# Mutations in a minibinder against an ArsR-family regulator

The surface covered by the binder was a largely helical patch on an ArsR-family DNA-binding transcriptional regulator from Sphingomonas guangdongensis. Two stretches far apart in the target's sequence came together there, presenting phenylalanine, leucine, valine and alanine side chains alongside charged arginine and glutamate. The binder was a helical minibinder of 67 residues.

Target sequence: MVKAAFLSLDRRPTCRYRGTMEVSRAARLFAALGQETRLAAVRALAAADADGLASGRLAALLKVPANTLSAHLGILVGAGLVSSERRGTSIVYRAVPDVRALVSEALFGE

Starting binder sequence: MTLLEKAKRAAEEAESAEQAERDFKELYEEVERKGLKARDPARDEELWQVALNMARLMGKYLAFAAQ

Computed backbone of the complex, before any changes:
């Protein structure tokens, strides 16, 4: 990854990272986390056991309508922060295994 | 106020690109002063929570700056 060429803009006070992550990927990650419900969902899923959480249980935990949460979870899946798996009649969501590293790299670099 | 409380408040209360940028800068400088950038968020739950709130703040900054 070319650190110096991409980091010249990142020396500004608004976004500081020097890792291998592309600036556009970091921006998409920040956009996905820039909303309180989505941030709370990632927090809850990262704290959950490896089994993850069914969408209904996550909606109850966060105290948001299920259809609202479904839209937010779609955005998080599209950003690569969360994965989904159909389990019978339920959809189970998990934070991706490296979610903490992804967020840290986007903010602080390596 | 703890670093985590500062990060939560900044993310919740940001109402402009200028406010978000200022608060992010202060948070980042405190992270650097405390040597927290070298720590692994997988092993430091408080750092993980700080990082999540700083990411939220940067997301709000980008939304404000795009207007």
């Amino acid at each position: 990854m070319v650190k110096a060429a991409f980091l010249s803009l990142d020396r500004r006070p608004t976004c500081r990272y020097r890792g291998t992550m592309e600036v556009s990927r970091a921006a998409r990650l920040f956009a996905a986390l820039g909303q309180e419900t989505r941030l709370a969902a990632v927090r809850a899923l990262a704290a959950a056991d490896a089994d993850g959480l069914a969408s209904g249980r996550l909606a109850a935990l966060l105290k948001v309508p299920a259809n609202t949460l479904s839209a937010h979870l779609g955005i998080l899946v599209g950003a690569g922060l969360v994965s989904s798996e159909r389990r019978g009649t339920s959809i189970v969501y998990r934070a991706v295994p490296d979610v903490r590293a992804l967020v840290s790299e986007a903010l602080f670099g390596e | 106020m703890t670093l985590l409380e500062k990060a939560k408040r900044a993310a919740e209360e940001a109402e402009s690109a200028e406010q978000a940028e200022r608060d992010f800068k202060e948070l980042y400088e405190e992270v650097e002063r405390k040597g927290l950038k070298a720590r692994d968020p997988a092993r430091d739950e408080e750092l993980w929570q700080v990082a999540l709130n700083m990411a939220r703040l940067m997301g709000k900054y980008l939304a404000f700056a795009a207007q």

In the starting model, binder helix 4 ran across this patch, from target R100 at one end to target A27 and F30 at the other. Binder helix 2 met target L107 and F108, and helix 3 met target R100 and S104. Each trial placed a mutation in the current lead, the best design up to that point, and was compared with it. All structures and all effects on binding described here were computed rather than measured.

## The C-terminal end of helix 4

Trial 1 introduced G59P, and the result was a steep decline in predicted binding. Binder G59, in helix 4, had only grazed target F30, A31 and G34, and the proline variant could not be placed reliably on the target. Proline lacks the amide hydrogen needed for helical hydrogen bonding, so it probably distorted the helix where it passed close to the target.

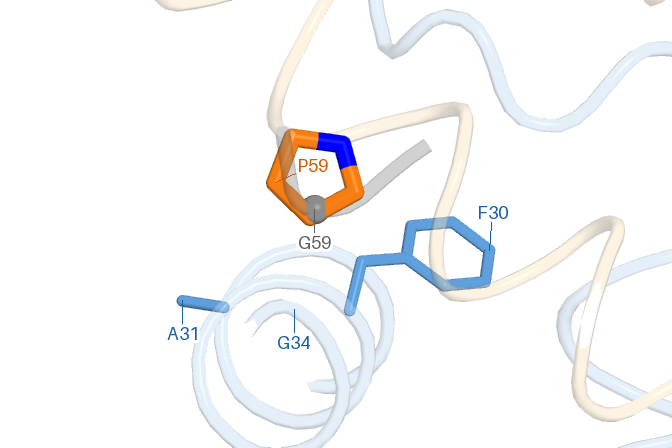
G59P with target F30, A31 and G34, in the close-up colors of gray for the old side chain, orange for the new one and blue for the target. Throughout, dashed lines are the polar contacts of just the one model drawn; the text follows the consensus of the predictions, so the two can differ.

With Y61N, in trial 2, the binder was predicted to hold the target far less firmly. Neither tyrosine nor asparagine at this helix 4 position made a persistent target contact, yet the binder settled in a different position. Direct contacts did not explain the loss. The aromatic ring may have supported the binder's own structure in a way that a small amide could not.

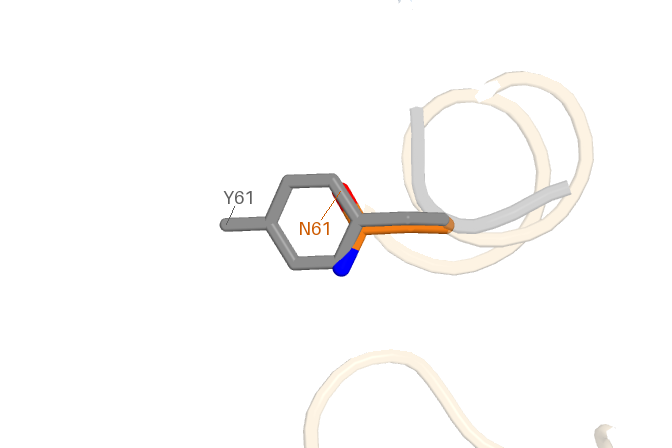
Y61N, with the previous binder superimposed on the new pose and no target residue near enough to be drawn.

## Helix 2 and the N-terminal end of helix 4

In trial 3, E32V appeared strongly unfavorable to predicted binding when placed in the current lead. Position 32, in binder helix 2, had no lasting contact with the target before or after the mutation. The binder nevertheless moved, losing the backbone hydrogen bond from its P41 to target R100, the contact of its W48 with target A46, and the hydrogen bond from its Q49 to target R43. The damage therefore seemed indirect, perhaps arising from the removal of a negative charge.

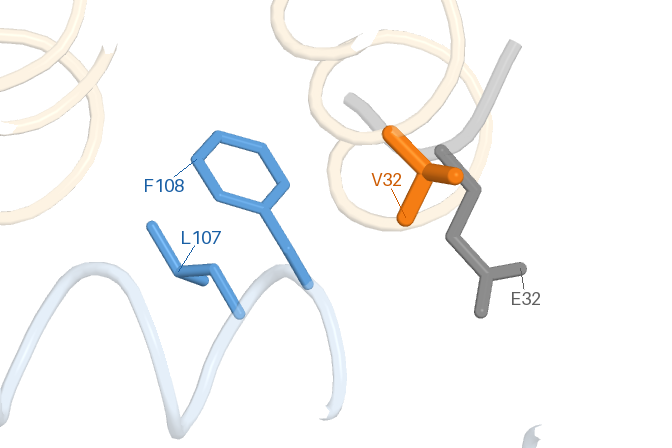
E32V with target L107 and F108, the previous binder superimposed on the new pose.

Introducing E45Y in trial 4 produced a large drop in computed binding. Binder E45, early in helix 4, had formed a salt bridge with target R100, whereas the tyrosine variant yielded no dependable model of the complex. Tyrosine can lie against an arginine but cannot balance its charge, which suggested that the ion pair helped to anchor this end of the helix.

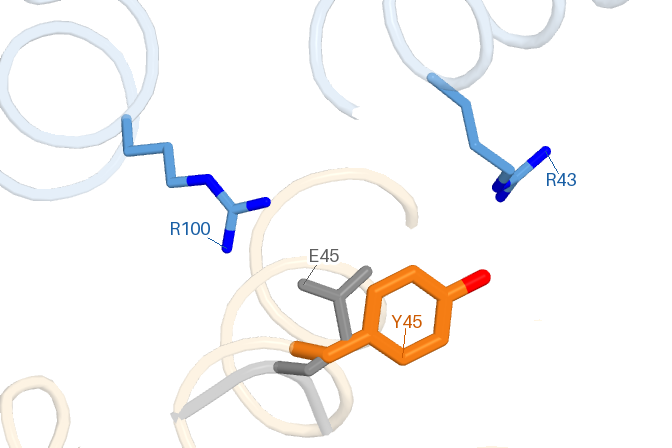
E45Y with target R43 and R100, the variant superimposed on the earlier design's pose.

With W48E, in trial 5, the modelled binder held the target much less firmly. Binder W48, a turn further along helix 4, had rested against target V42, A46, V99, R100 and V103, bridging both stretches of the site. With glutamate there, the bound arrangement became uncertain. Although target R100 offered a positive charge, the surroundings were mostly nonpolar and probably suited a broad indole ring far better than a carboxylate, which is costly to remove from water.

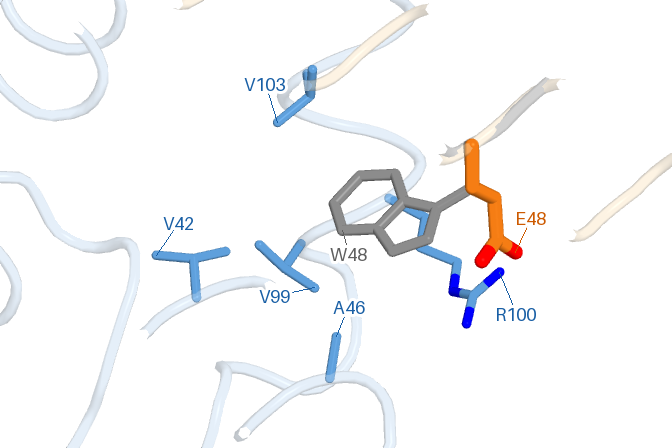
W48E with target V42, A46, V99, R100 and V103, the variant superimposed on the earlier design's pose.

Trial 6 returned to helix 2 with E32R, which appeared highly unfavorable to computed binding. Binder E32 had no stable partner on the target, and the arginine variant could not be positioned with confidence. Arginine is well suited to helices, so valine's poor helix propensity could not account for both results at this position. Loss of the acidic group was common to both and was a plausible cause, although no contact demonstrated it.

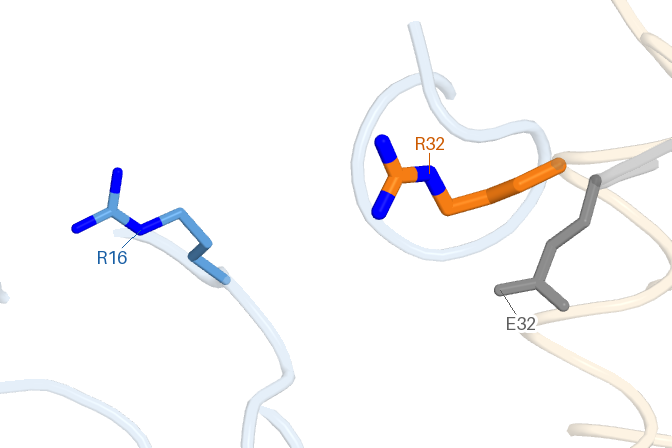
E32R with target R16.

The introduction of E21Q in trial 7 brought a sharp decline in predicted binding. Binder E21, also in helix 2, had made no sustained target contact, and no trustworthy complex emerged for the variant, so contacts left the outcome unexplained. Glutamine keeps roughly the shape of glutamate while removing its charge, which hinted at a longer-range attraction between this helix and the target's many arginines.

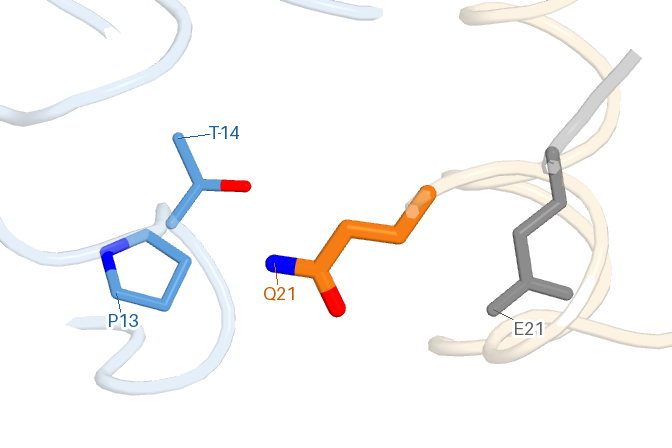
E21Q with target P13 and T14.

## The middle of helix 4 and the neighboring helix 2

With A51P, in trial 8, the binder was expected to grip the target far less firmly. Binder A51, within helix 4, had lightly brushed target V103 and L107, and the variant's placement was unresolved. As at position 59, the likely cause was the disruption of the main binding helix by proline, more than the loss of such faint contacts.

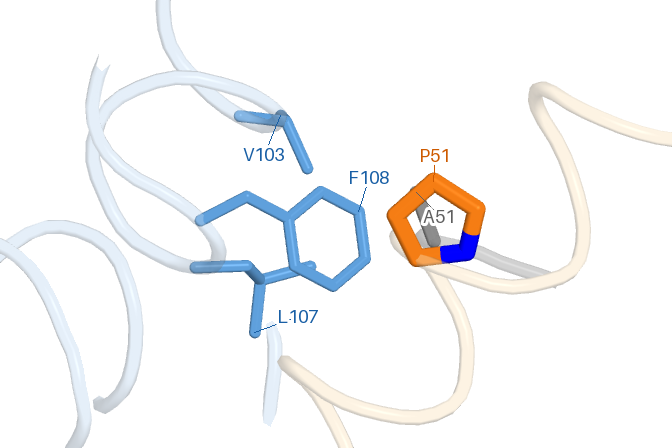
A51P with target V103, L107 and F108, the variant superimposed on the earlier design's pose.

Placed in the current lead in trial 9, L52Y seemed very unfavorable to modelled binding. Binder L52, in the middle of helix 4, had lain against target L39 and R43, but the tyrosine variant had no well-defined binding mode. Leucine can complement both another leucine and the aliphatic stem of an arginine. The longer, rigid phenol may not have fitted the same space.

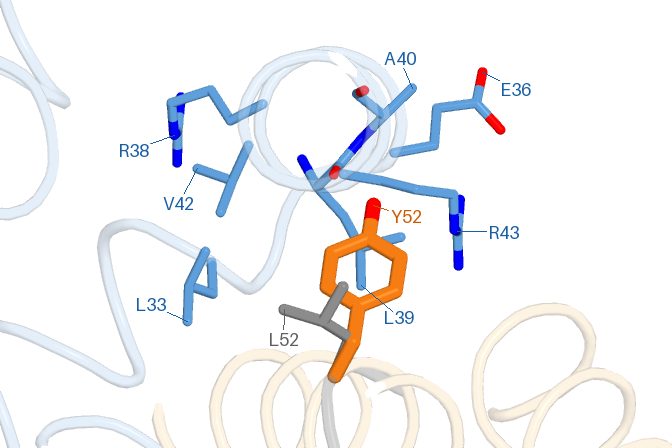
L52Y with nearby target residues including L39, V42 and R43, the variant superimposed on the earlier design's pose.

Trial 10 introduced K25E, and what followed was an improvement in predicted binding. Neither residue at this helix 2 position touched the target consistently, so no new contact accounted for the gain. Replacing a positive charge with a negative one may have improved electrostatic compatibility with the arginine-rich target, in keeping with the results at binder positions 21 and 32. K25E was carried forward, and this variant became the current lead.

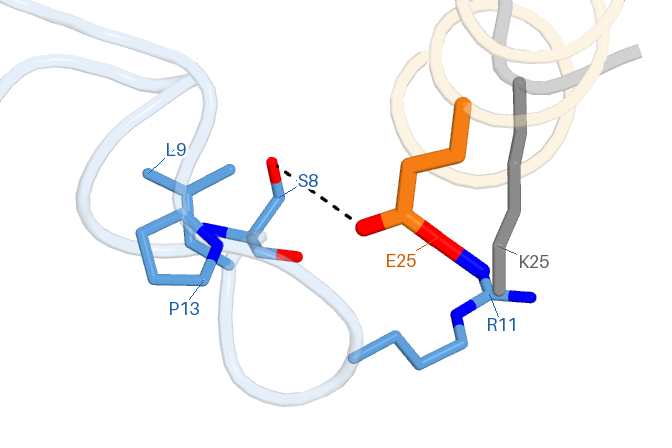
K25E with target S8, L9, R11 and P13.

With M58N, in trial 11, the binder's predicted hold on the target was much weaker. In the current lead, M58 of helix 4 had contacted target A4 and F30, whereas asparagine met target F6 and F30 as the binder repositioned. Binder L47 gained contact with target F108, as did binder Y61 with target L7, but binder R56 parted from target G34 and binder L62 from target A27. A short polar amide was probably a poor substitute for flexible, nonpolar methionine beside the ring of target F30.

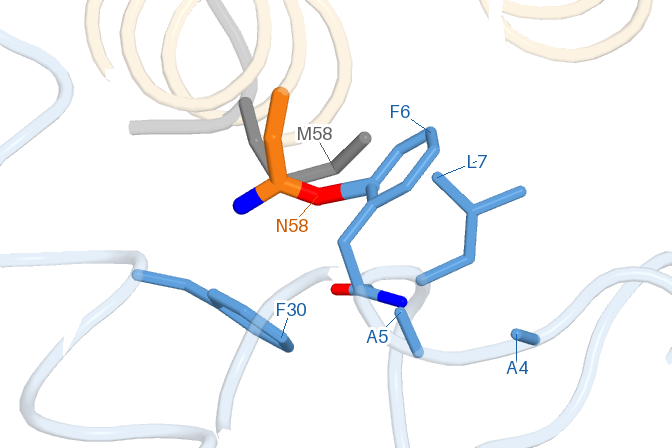
M58N with target A4, A5, F6, L7 and F30.

In trial 12, A55V appeared unfavorable to computed binding, though less severely than the preceding mutation. Binder A55, in helix 4, had sat against target F30 and L33. Valine kept those partners and also reached target L29 and L107, while binder W48 lost its contact with target V42. The branched side chain may have been too bulky for this close approach, disturbing the fit further along the helix even as it touched more of the target locally.

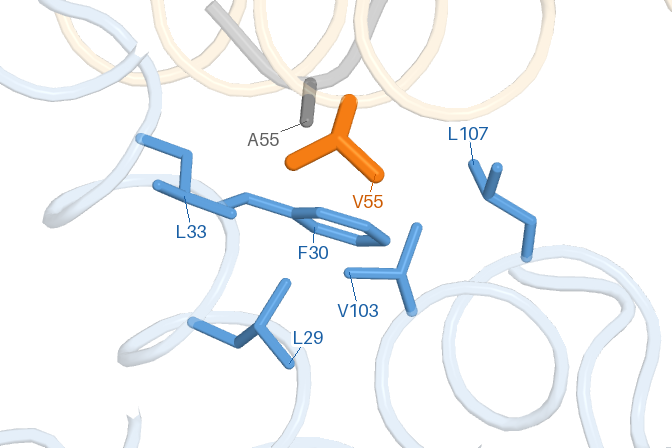
A55V with target L29, F30, L33, V103 and L107.

## Helix 3, the connecting loop and the length of helix 4

Introducing D44L in trial 13 led to a large decline in predicted binding. Binder D44, in the loop before helix 4, had only skimmed target R100. Leucine made fuller contact with that arginine, and binder L47 reached target F108. However, binder P41 lost its backbone hydrogen bond to target R100 and its packing against target R100 and S104. Aspartate often stabilizes turns and helix starts, so its replacement may have altered the loop that positioned helix 3.

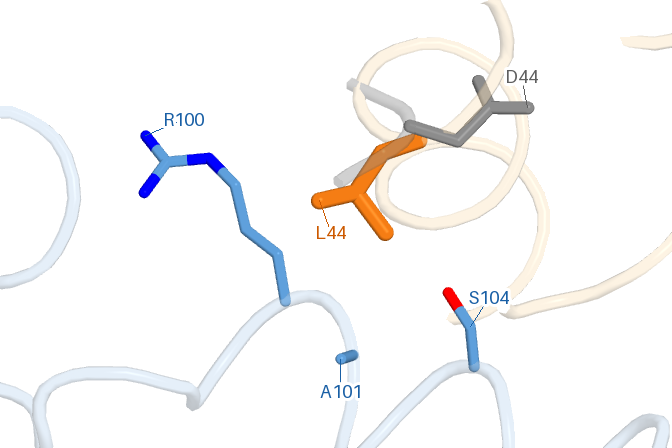
D44L with target R100, A101 and S104, the previous binder superimposed on the new pose.

With L52K, in trial 14, the binder was computed to hold the target far less firmly. The helix 4 leucine had contacted target L39 and R43, and the lysine variant could not be reliably seated. Lysine would bring a positive charge next to target R43 and a polar group next to target L39. Together with L52Y, this suggested that the site favored a nonpolar side chain of moderate size.

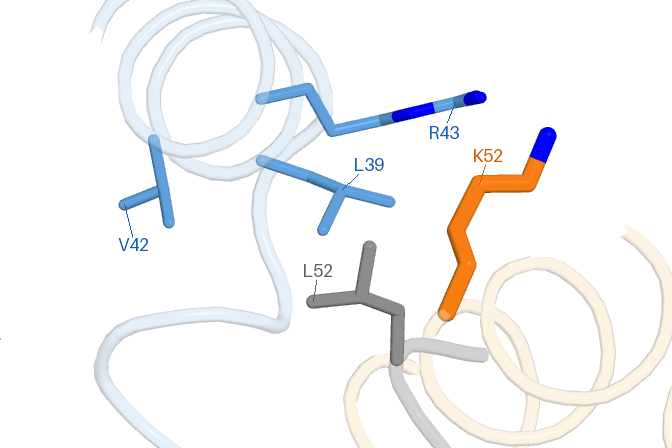
L52K with target L39, V42 and R43.

In trial 15, Y61H seemed inconsequential for predicted binding when placed in the current lead. Histidine, like the tyrosine before it, made no regular target contact from this position late in helix 4. Its tolerance, set against the large loss with asparagine in the starting design, suggested that an aromatic ring was useful here for reasons the interface contacts did not reveal. The mutation was not retained.

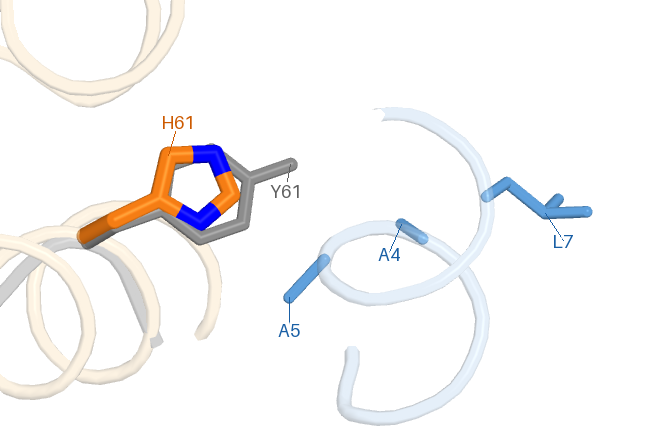
Y61H with target A4, A5 and L7.

Trial 16 introduced P41F and yielded an improvement in computed binding. Binder P41, in helix 3, had lain against target R100 and S104 and made a backbone hydrogen bond to R100. Phenylalanine exchanged these interactions for contact with target F108, and the binder adopted a different position. Binder A38 now met target S104 and E105, and binder A42 met target R100, while binder K37 left target F108 and binder W48 left target V42 and V99. Aromatic packing and the reseating of helix 3 probably outweighed these losses, although their contributions could not be separated. P41F joined K25E in the current lead.

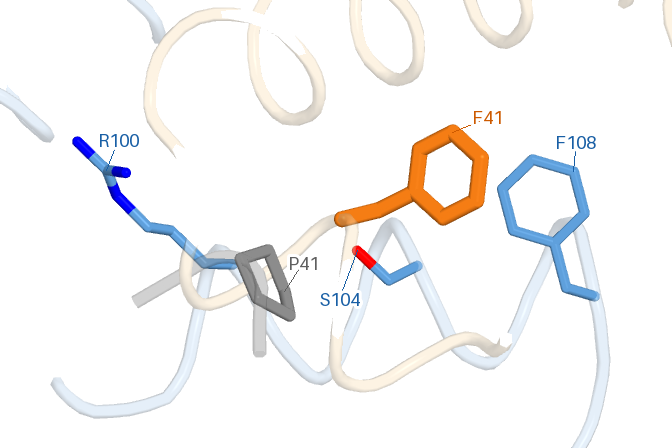
P41F with target R100, S104 and F108.

With N53Y, in trial 17, the binder was predicted to hold the target about as firmly as before. Binder N53, in helix 4, had made only glancing contact with target R43. Tyrosine formed a hydrogen bond to that arginine, and binder Y28 gained contact with target R18. The new bond may have done little more than replace interactions with water, and the mutation was not carried forward.

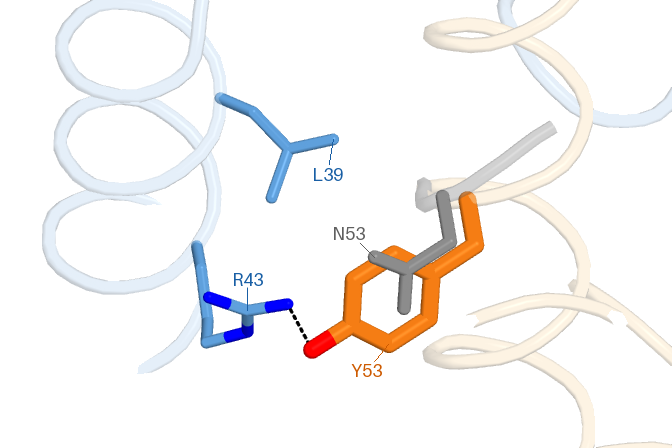
N53Y with target L39 and R43.

## The interface as a whole

The best design overall was that of trial 16, carrying K25E and P41F. It was predicted to bind better than the starting design, and its interface was modelled with confidence.

Final binder sequence: MTLLEKAKRAAEEAESAEQAERDFEELYEEVERKGLKARDFARDEELWQVALNMARLMGKYLAFAAQ

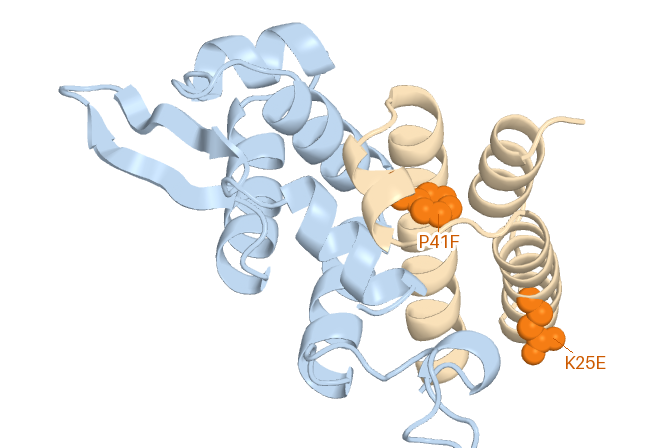
The final complex, with the target in pale blue, the binder in pale orange and the mutated side chains E25 and F41 as orange spheres.

The predictions favored an unbroken helix 4 with nonpolar side chains sized to their sites. These were a large aromatic at binder position 48 against target A46, R100 and V103, leucine at 52 against target L39 and R43, a small alanine at 55 against target F30 and L33, and methionine at 58 against target F6 and F30. They also favored an acid at binder position 45 to pair with target R100, and phenylalanine at 41 to join binder Y28, V31 and M54 around target F108. Binder Q49 hydrogen-bonded to target R43 and binder R56 formed a salt bridge with target E36, but neither was tested by mutation.

Away from the main contacts, the predictions preferred glutamate at binder positions 21, 25 and 32, aspartate at 44, and tyrosine or histidine at 61. They disfavored proline within helix 4, polar or charged replacements at 48, 52 and 58, extra bulk at 52 and 55, and removal of any of the acidic side chains tested. Added contacts alone were a poor guide to predicted binding, since they accompanied losses and a neutral result as well as a gain.